# Exploring minibinder substitutions against a MORN repeat variant

The target is a MORN repeat variant with this sequence: MRTLAALLLLALPATAQEASLSPEEFAARVDGRTLTYHSGGAPYGIERYGPGRAVTWSFLDGRCLEGEWYPNAGAICFDYEDGTGPECWRFYDEGGRLRAEFVNDPDAPVLYEVEEAEGPLLCQPEVGV

The starting minibinder has this sequence: QNEEFVRKLLEEFLRQVARLIRLFLRFVRNVLKPVADSDDDDSAEEARRAIRLMFYRMMRRMKHRLQEFLRELREHQ

Predicted complex (target, then binder):
């Protein structure tokens, strides 16, 4: 009689810790979506994620910034056409929603994804006057 | 005449800065509404961090606009 009790007690210390999303996980979560972000309980902005890591951002005043995202040193960084890049964030999955922590601030200010916006991000045309 | 160019450049710069200030102030009002009703220390701390984030991002954009304005002024000779 051979007892083949492979005692694989998976007593892994499950530090149920949030690891930030890898670039591949981030891309899979956001590609093709338009996501609304809140901070401090208030609407903060909306980001549309397009092909080739393209993004369109609005601070919700009818103006939009075109840009791109890319991985850098364990963060996801954003460069926008207004020349204010890079702005870098660590993204986490928090109960099925994204939470983004700003890399450059030791207090780690946070954006939260809220209900995905339906339909396209609408941008007012720039008026040259 | 150089006066018209400089005036239009200044007006564009001032319009861009005014927009950024309006964005910031609107956000501050929106964040502070629930804090005024709540008296919760966690709510106030979240508001403080959110305001710092928006301020940082607006200030970087204002600085960029200023640098652009000065560059264009310098290149117009």
């Amino acid at each position: 009689m051979r007892t083949l009790a492979a005692l694989l007690l998976l007593a892994l210390p499950a530090t149920a810790q949030e690891a930030s999303l890898s670039p591949e996980e981030f891309a899979a979560r956001v590609d093709g979506r338009t996501l609304t972000y809140h901070s401090g309980g208030a609407p903060y902005g909306i980001e549309r994620y397009g092909p080739g890591r393209a993004v369109t951002w609005s601070f919700l005043d009818g103006r939009c910034l075109e840009g791109e995202w890319y991985p850098n040193a364990g963060a996801i960084c954003f460069d926008y056409e207004d020349g204010t890049g890079p702005e870098c964030w660590r993204f986490y999955d928090e109960g099925g929603r994204l939470r983004a922590e700003f890399v450059n601030d030791p207090d780690a200010p946070v954006l939260y994804e809220v209900e995905e916006a339906e339909g396209p991000l609408l941008c007012q045309p720039e008026v040259g006057v | 005449q150089n006066e018209e160019f400089v005036r239009k450049l200044l007006e564009e710069f001032l319009r861009q800065v005014a927009r950024l200030i309006r964005l910031f102030l609107r956000f501050v009002r929106n964040v502070l509404k629930p804090v005024a009703d709540s008296d919760d220390d966690d709510s106030a701390e979240e508001a403080r961090r959110a305001i710092r984030l928006m301020f940082y991002r607006m200030m970087r954009r204002m600085k960029h606009r200023l640098q652009e304005f000065l560059r264009e002024l310098r290149e117009h000779q």

All structures here, and all verdicts on whether binding rises, falls or holds, come from computation rather than measurement.

## Round 1

What does Glu46→Gln/Arg52→Phe do to the starting binder, our initial template?

Computed binding goes down sharply, and the template is kept. Both positions lie in the binder's second helix. Residue 46 only grazes the target's Gly40 either way. Arg52 forms salt bridges with the target's Asp105 and Asp107, whereas phenylalanine finds no lasting contact. Losing a positive charge beside this acidic loop is the likely cause, although neither substitution is tested alone.

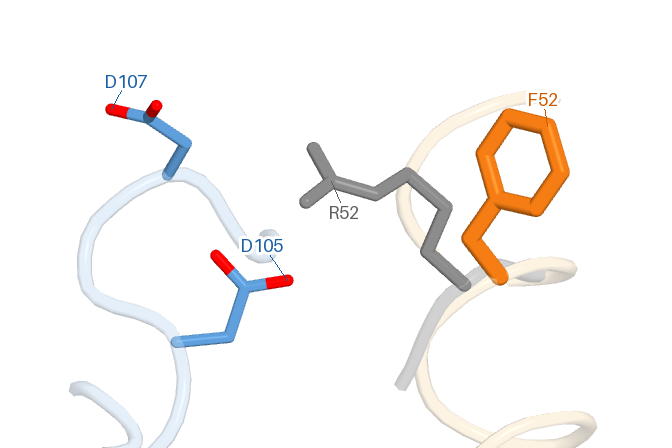
Arg52→Phe beside the target's Asp105 and Asp107, with the old side chain gray, the new one orange and target residues blue. Throughout, dashed lines are the polar contacts of just the one model drawn; the text goes by what most predictions agree on, which may be fewer bonds.

## Round 2

How does the binder respond to Leu23→Gln in its first helix?

It is far less likely to bind, by the model, so the substitution is dropped. Leu23 rests against the target's Phe59 and Asp61. The variant cannot be placed reliably on the target, leaving its contacts unknown. A polar amide is plausibly a poor replacement for a hydrocarbon side chain covering an aromatic ring.

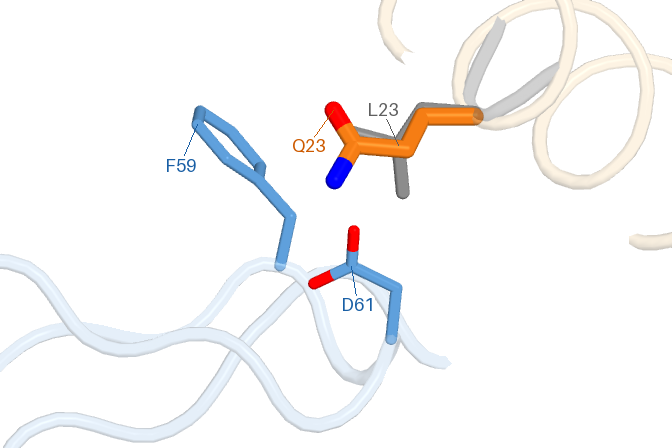
Leu23→Gln near the target's Phe59 and Asp61, with the variant laid onto the earlier design's pose.

## Round 3

What follows from Arg52→Lys/Arg57→Glu, both in the second helix?

The pair is predicted to weaken binding greatly and is discarded. Lys52 keeps the salt bridges to the target's Asp105 and Asp107. Arg57 lies against the target's Tyr44, Phe59, Glu87 and Trp89, hydrogen-bonding to Tyr44 and pairing with Glu87. Glutamate retains some aromatic packing and hydrogen-bonds to the target's Trp57, but puts a negative charge near Glu87. Farther off, the binder's Arg19 loses its salt bridge to the target's Asp61. The charge reversal is the main suspect.

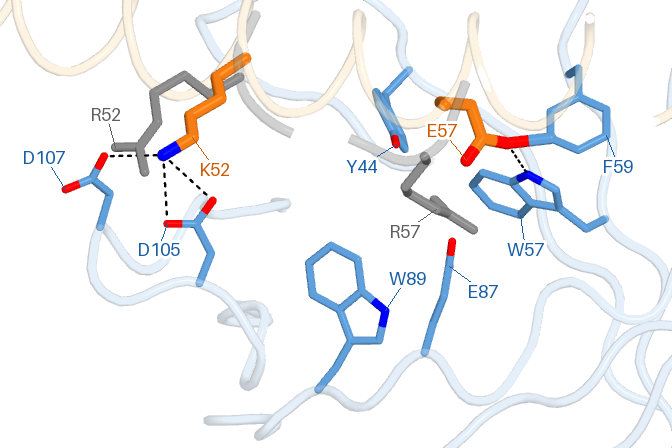
Arg52→Lys/Arg57→Glu with the target's Tyr44, Trp57, Phe59, Glu87, Trp89, Asp105 and Asp107.

## Round 4

Where does Arg60→Ile, a turn farther along that helix, leave the design?

It underperforms in silico, and the template stands. Arg60 only brushes the target's Thr84 and Gly85, while isoleucine settles against Thr84. The binder's Arg26 also loses a hydrogen bond to the backbone of the target's Phe59. These contacts do not clearly explain the decline, though removing a positive charge near the target's Glu87 may contribute.

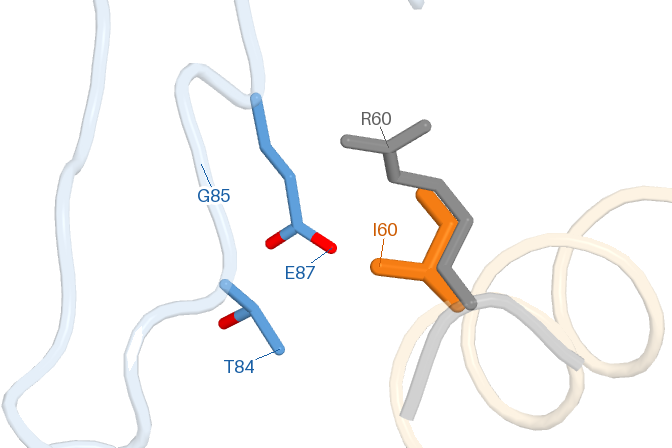
Arg60→Ile near the target's Thr84, Gly85 and Glu87.

## Round 5

What happens with Pro34→Ala, late in the first helix?

Computed binding goes up, and this variant becomes the template. Pro34 has no persistent contact with the target, but alanine nestles against Gly41 in a target loop. The binder's Arg61 also gains packing against the target's Asp82. Proline lacks the backbone NH needed for helical hydrogen bonding, so alanine may regularize the helix while being small enough to approach the loop closely.

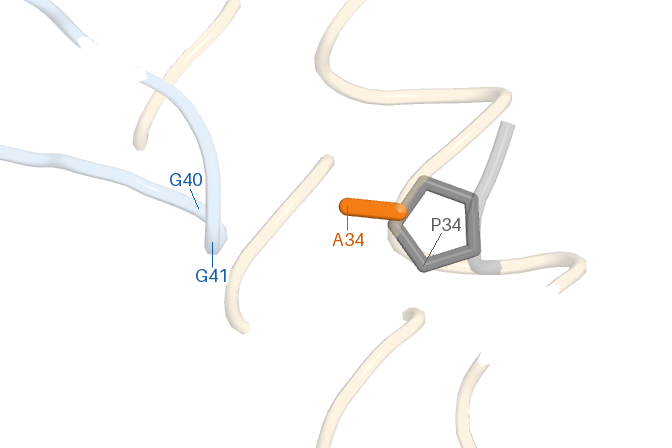
Pro34→Ala beside the target's Gly40 and Gly41.

## Round 6

How does Arg15→Lys/Arg26→Met, in the first helix, compare with the new template?

Computed binding is about the same, and neither substitution is adopted. Residue 15 skims the target's Val129 in both forms. Arg26 hydrogen-bonds to the backbone of the target's Phe59 and Leu60, which methionine's side chain cannot do. Those bonds appear dispensable here, making their partial loss an unlikely explanation for round 4.

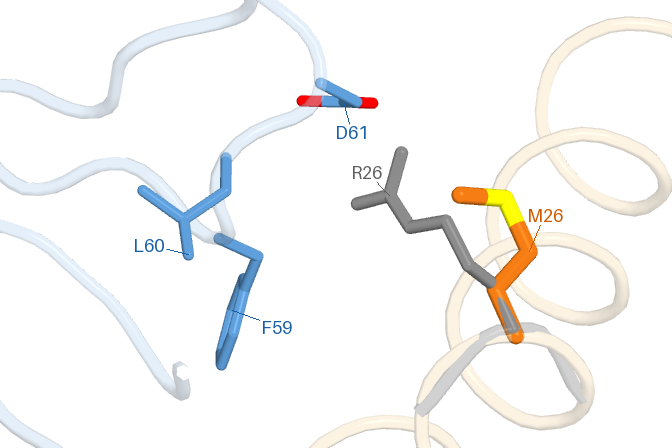
Arg26→Met near the target's Phe59, Leu60 and Asp61.

## Round 7

What comes of Asn30→Gln/Arg61→Ile, one substitution in each helix?

Predicted binding holds roughly level, so the template is retained. Residue 30 stays at the fringe, near the target's Ala42. Ile61 preserves packing against the target's Phe59 and Thr84 but gives up arginine's salt bridges to Asp82 and Glu87. Meanwhile, the binder's Phe27 gains contact with the target's Ala42 and Pro43. Either packing matters more than charge at position 61, or that gain offsets the loss.

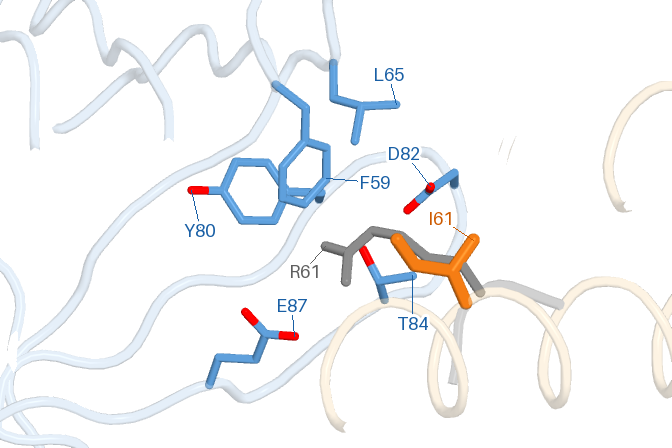
Arg61→Ile among the target's Phe59, Leu65, Tyr80, Asp82, Thr84 and Glu87.

## Round 8

What is the effect of Phe27→Trp in the first helix?

It is predicted to destabilize the complex and is left behind. Phe27 sits against the target's Ser39 and Tyr44. Tryptophan keeps these partners and reaches Ala42 too, so lost contacts do not account for the result. The bulkier ring, with its polar NH, may simply fit this surface less comfortably.

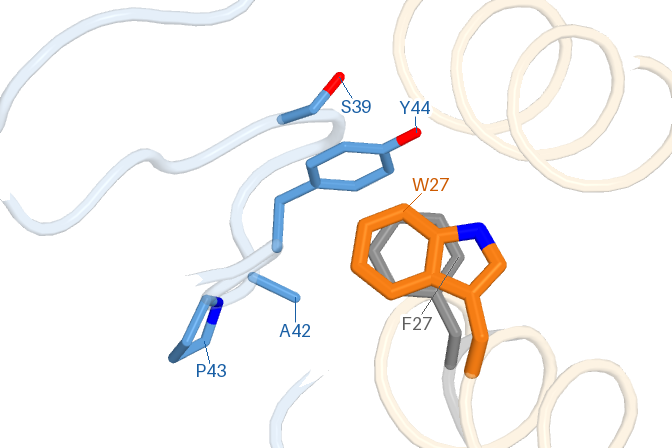
Phe27→Trp against the target's Ser39, Ala42, Pro43 and Tyr44.

## Round 9

How does Leu20→Tyr/Leu23→Ile, on successive turns of the first helix, fare?

It outperforms the template in silico and takes its place. Residue 20 makes no sustained target contact in either form, and Ile23 meets the target's Phe59 and Asp61 as leucine does. Elsewhere, the binder's Phe27 and Arg60 gain packing against the target's Pro43 and Thr84, respectively, while the binder's Leu53 loses touch with the target's Leu111. The helices may be seated differently, but neither substitution can be credited alone. Unlike glutamine in round 2, isoleucine keeps position 23 hydrophobic.

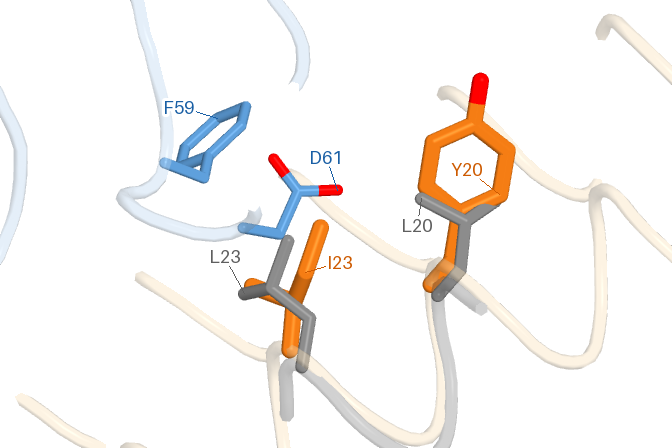
Leu20→Tyr/Leu23→Ile with the target's Phe59 and Asp61.

## Round 10

What does Arg52→Lys do by itself?

The binder is about as likely to bind, by the model, and the template keeps arginine. Lysine maintains the salt bridges to the target's Asp105 and Asp107, though not the packing against Asp107. Either positive side chain seems to serve, which points to Arg57→Glu as the damaging substitution in round 3.

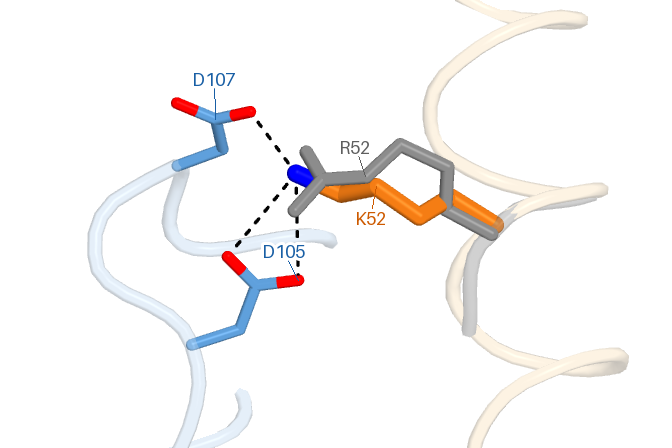
Arg52→Lys facing the target's Asp105 and Asp107.

## Round 11

And what about Arg49→Lys, one turn earlier in the second helix?

Computed binding hardly moves, and the substitution is not carried forward. Both side chains lean on the target's Pro109, and the binder's Leu53 regains contact with the target's Leu111. Arginine and lysine each have a hydrocarbon stem that can lie against a proline ring, which may explain the tolerance.

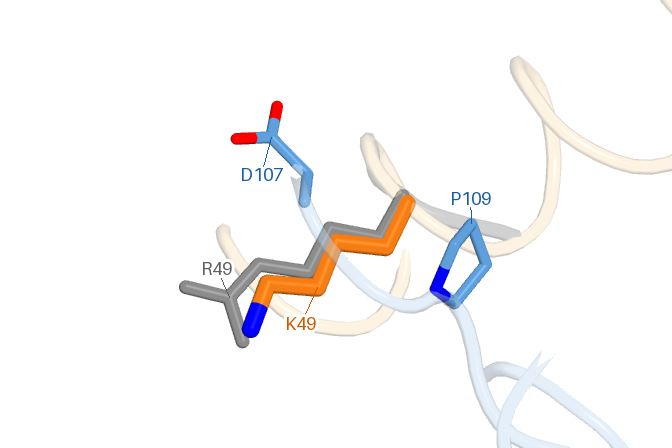
Arg49→Lys near the target's Asp107 and Pro109.

## Round 12

How does the combination Arg49→Lys/Glu68→Arg behave?

It matches the template in silico without replacing it. Lys49 again meets the target's Pro109, while the binder's Arg60 loses packing against the target's Thr84. Position 68, late in the second helix, forms no steady target contact with either charge. Unlike the reversal at position 57, this one has no evident partner to disturb.

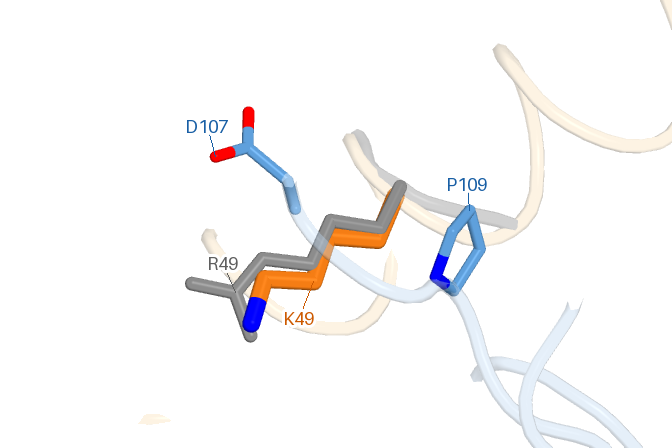
Arg49→Lys, from the paired variant, with the target's Asp107 and Pro109.

## Round 13

What results from Val35→Leu, near the end of the first helix?

Predicted binding is essentially unchanged, so valine stays. Neither side chain engages the target consistently, even though the neighboring Ala34 does. The binder's Arg49 slips away from the target's Pro109, suggesting that this contact is not essential.

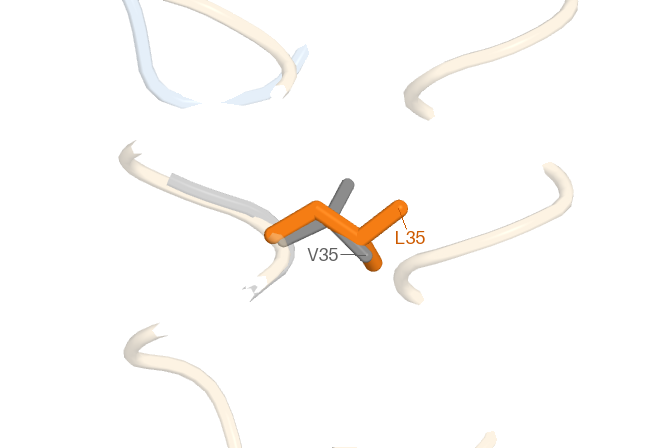
Val35→Leu, with no target residue close enough to be drawn.

## Round 14

What does the model make of Val6→Arg/Arg52→Lys?

The pair leaves computed binding about where it was and is set aside. Position 6, early in the first helix, has no regular target partner as valine or arginine. Lys52 still pairs with the target's Asp105 and Asp107. Extra positive charge away from the interface brings no apparent benefit.

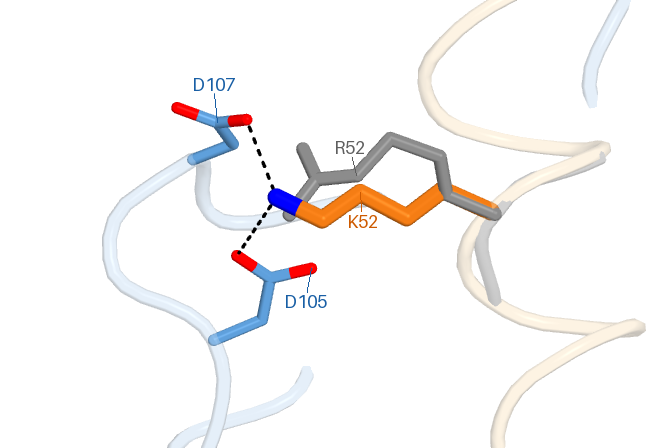
Arg52→Lys, from the variant with Val6→Arg, beside the target's Asp105 and Asp107.

## Round 15

How does Arg52→Lys/Arg65→Ala, within the second helix, turn out?

The complex is predicted to be about equally stable, and the template remains. Lys52 preserves its salt bridges, while the binder's His64 loses packing against the target's Thr84. Arg65 hydrogen-bonds to the backbone of the target's Asp82 in the starting design but has no lasting contact in this template, so alanine probably removes little.

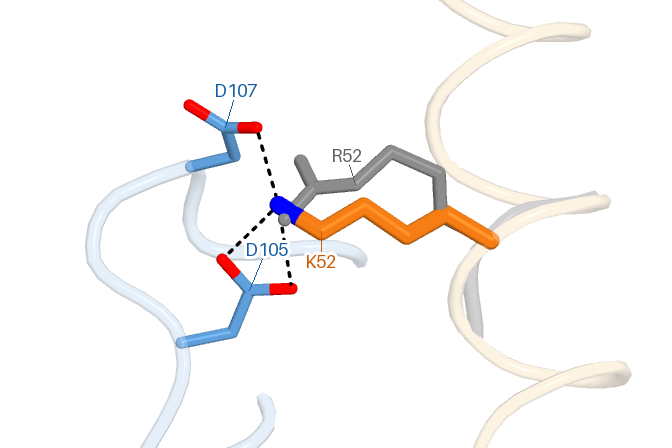
Arg52→Lys, from the variant with Arg65→Ala, opposite the target's Asp105 and Asp107.

## Round 16

What happens when Arg49→Lys/Arg52→Lys are made together?

The variant performs on a par with the template in silico and is not kept. Lys49 now only grazes the target's Asp107 and Pro109, and the binder's Arg60 loses packing against the target's Thr84. Lys52 still bridges to the target's Asp105 and Asp107, consistent with charge mattering more here than exact shape.

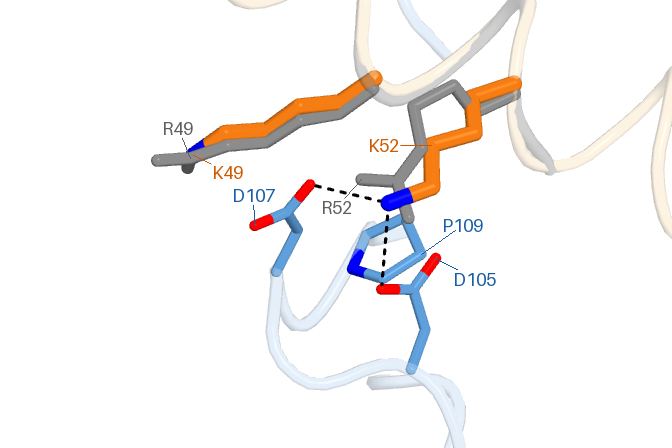
Arg49→Lys/Arg52→Lys with the target's Asp105, Asp107 and Pro109.

## Round 17

What is the outcome of Asp39→Glu/Arg49→Lys?

Computed binding shows no real shift, and the template carries on. Residue 39 lies in the loop joining the binder's helices and has no stable target contact at either length. Lys49 rests on the target's Pro109. Both substitutions conserve charge, and the interface looks much as before.

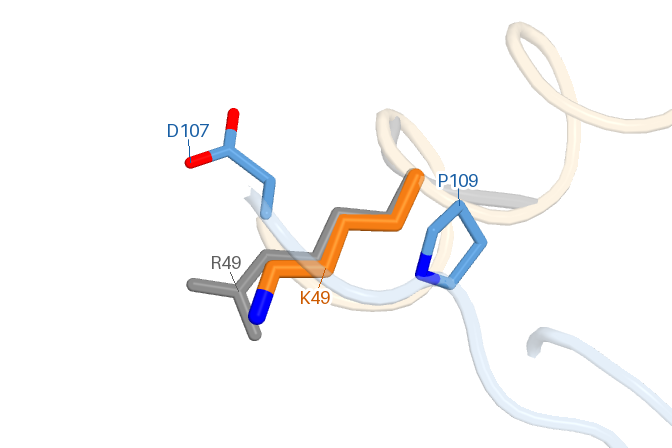
Arg49→Lys, from the variant with Asp39→Glu, near the target's Asp107 and Pro109.

## Round 18

How does Phe27→Tyr/Glu46→Gln affect the design?

The pair is predicted to weaken binding and is not adopted. In this template, Phe27 spans the target's Ser39, Ala42, Pro43 and Tyr44. Tyrosine hydrogen-bonds to the Ser39 backbone but keeps only the packing against Tyr44, and the binder's Arg61 loses packing against the target's Asp82. Residue 46 remains marginal, near the target's Gly40. As with tryptophan, a larger, more polar ring may suit position 27 poorly, although a role for Gln46 cannot be excluded.

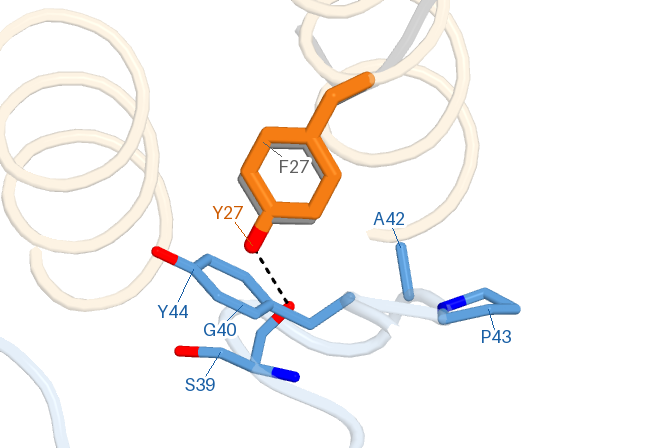
Phe27→Tyr with the target's Ser39, Gly40, Ala42, Pro43 and Tyr44.

## Round 19

What does Arg19→Phe/Arg61→Phe, one substitution in each helix, bring?

Computed binding goes down steeply, and the template is kept. Phe19 still touches the target's Arg63, without arginine's like-charge proximity, but forfeits the salt bridge to Asp61. Phe61 lies against the target's Phe59, Leu65 and Thr84 and loses the salt bridges to Asp82 and Glu87. The binder's Met54 also leaves the target's Phe59. Since uncharged isoleucine is tolerated at position 61 in round 7, the likelier causes are the lost charge at position 19, the ring's bulk at 61, or the combined loss of salt bridges.

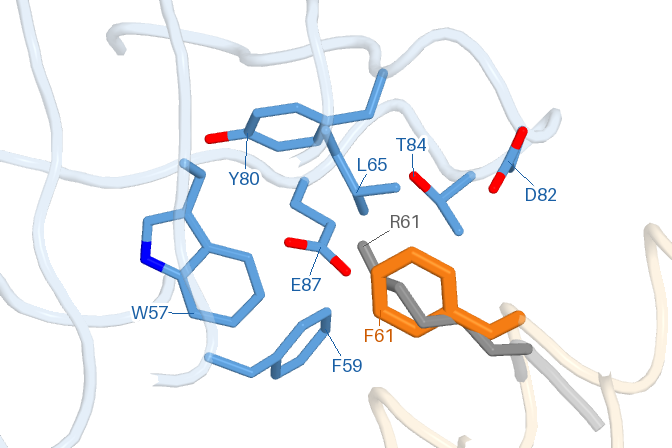
Arg61→Phe among the target's Trp57, Phe59, Leu65, Tyr80, Asp82, Thr84 and Glu87.

## The resulting design and what the target wants

The best design is the template from round 9, carrying Leu20→Tyr/Leu23→Ile/Pro34→Ala. By the model, it is far more likely to bind than the starting design, and its interface is predicted with confidence.

Its sequence is: QNEEFVRKLLEEFLRQVARYIRIFLRFVRNVLKAVADSDDDDSAEEARRAIRLMFYRMMRRMKHRLQEFLRELREHQ

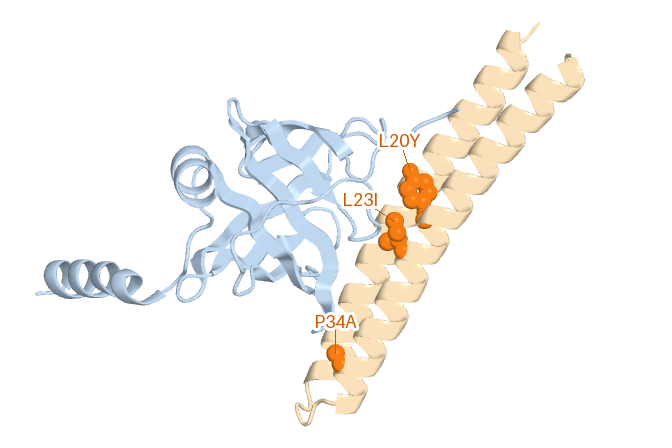
The whole final complex, with the target pale blue, the binder pale orange and side chains that differ from the start as orange spheres.

The predictions favor hydrophobic cover for the target's Tyr44 and Phe59 region. In the binder, that means leucine or isoleucine at 23 and phenylalanine at 27, with alanine preferred to proline at 34, beside the target's Gly41. The binder's Leu53, Met54, Tyr56 and Met58 also cover the target's aromatic residues, though they are never varied.

The predictions also favor positive side chains facing the target's acidic residues: arginine at 57 for Glu87, arginine or lysine at 52 for Asp105 and Asp107, arginine at 60 near Thr84 and Glu87, and probably arginine at 19 for Asp61. Binder positions 26, 49, 61 and 65 allow some variation, and conservative swaps or changes away from the interface mostly leave computed binding level.

The substitutions the predictions disfavor are glutamine at 23, larger or more polar rings at 27, a negative charge at 57, isoleucine at 60 and, on the evidence of paired changes, phenylalanine at 52 or at 19 and 61 together.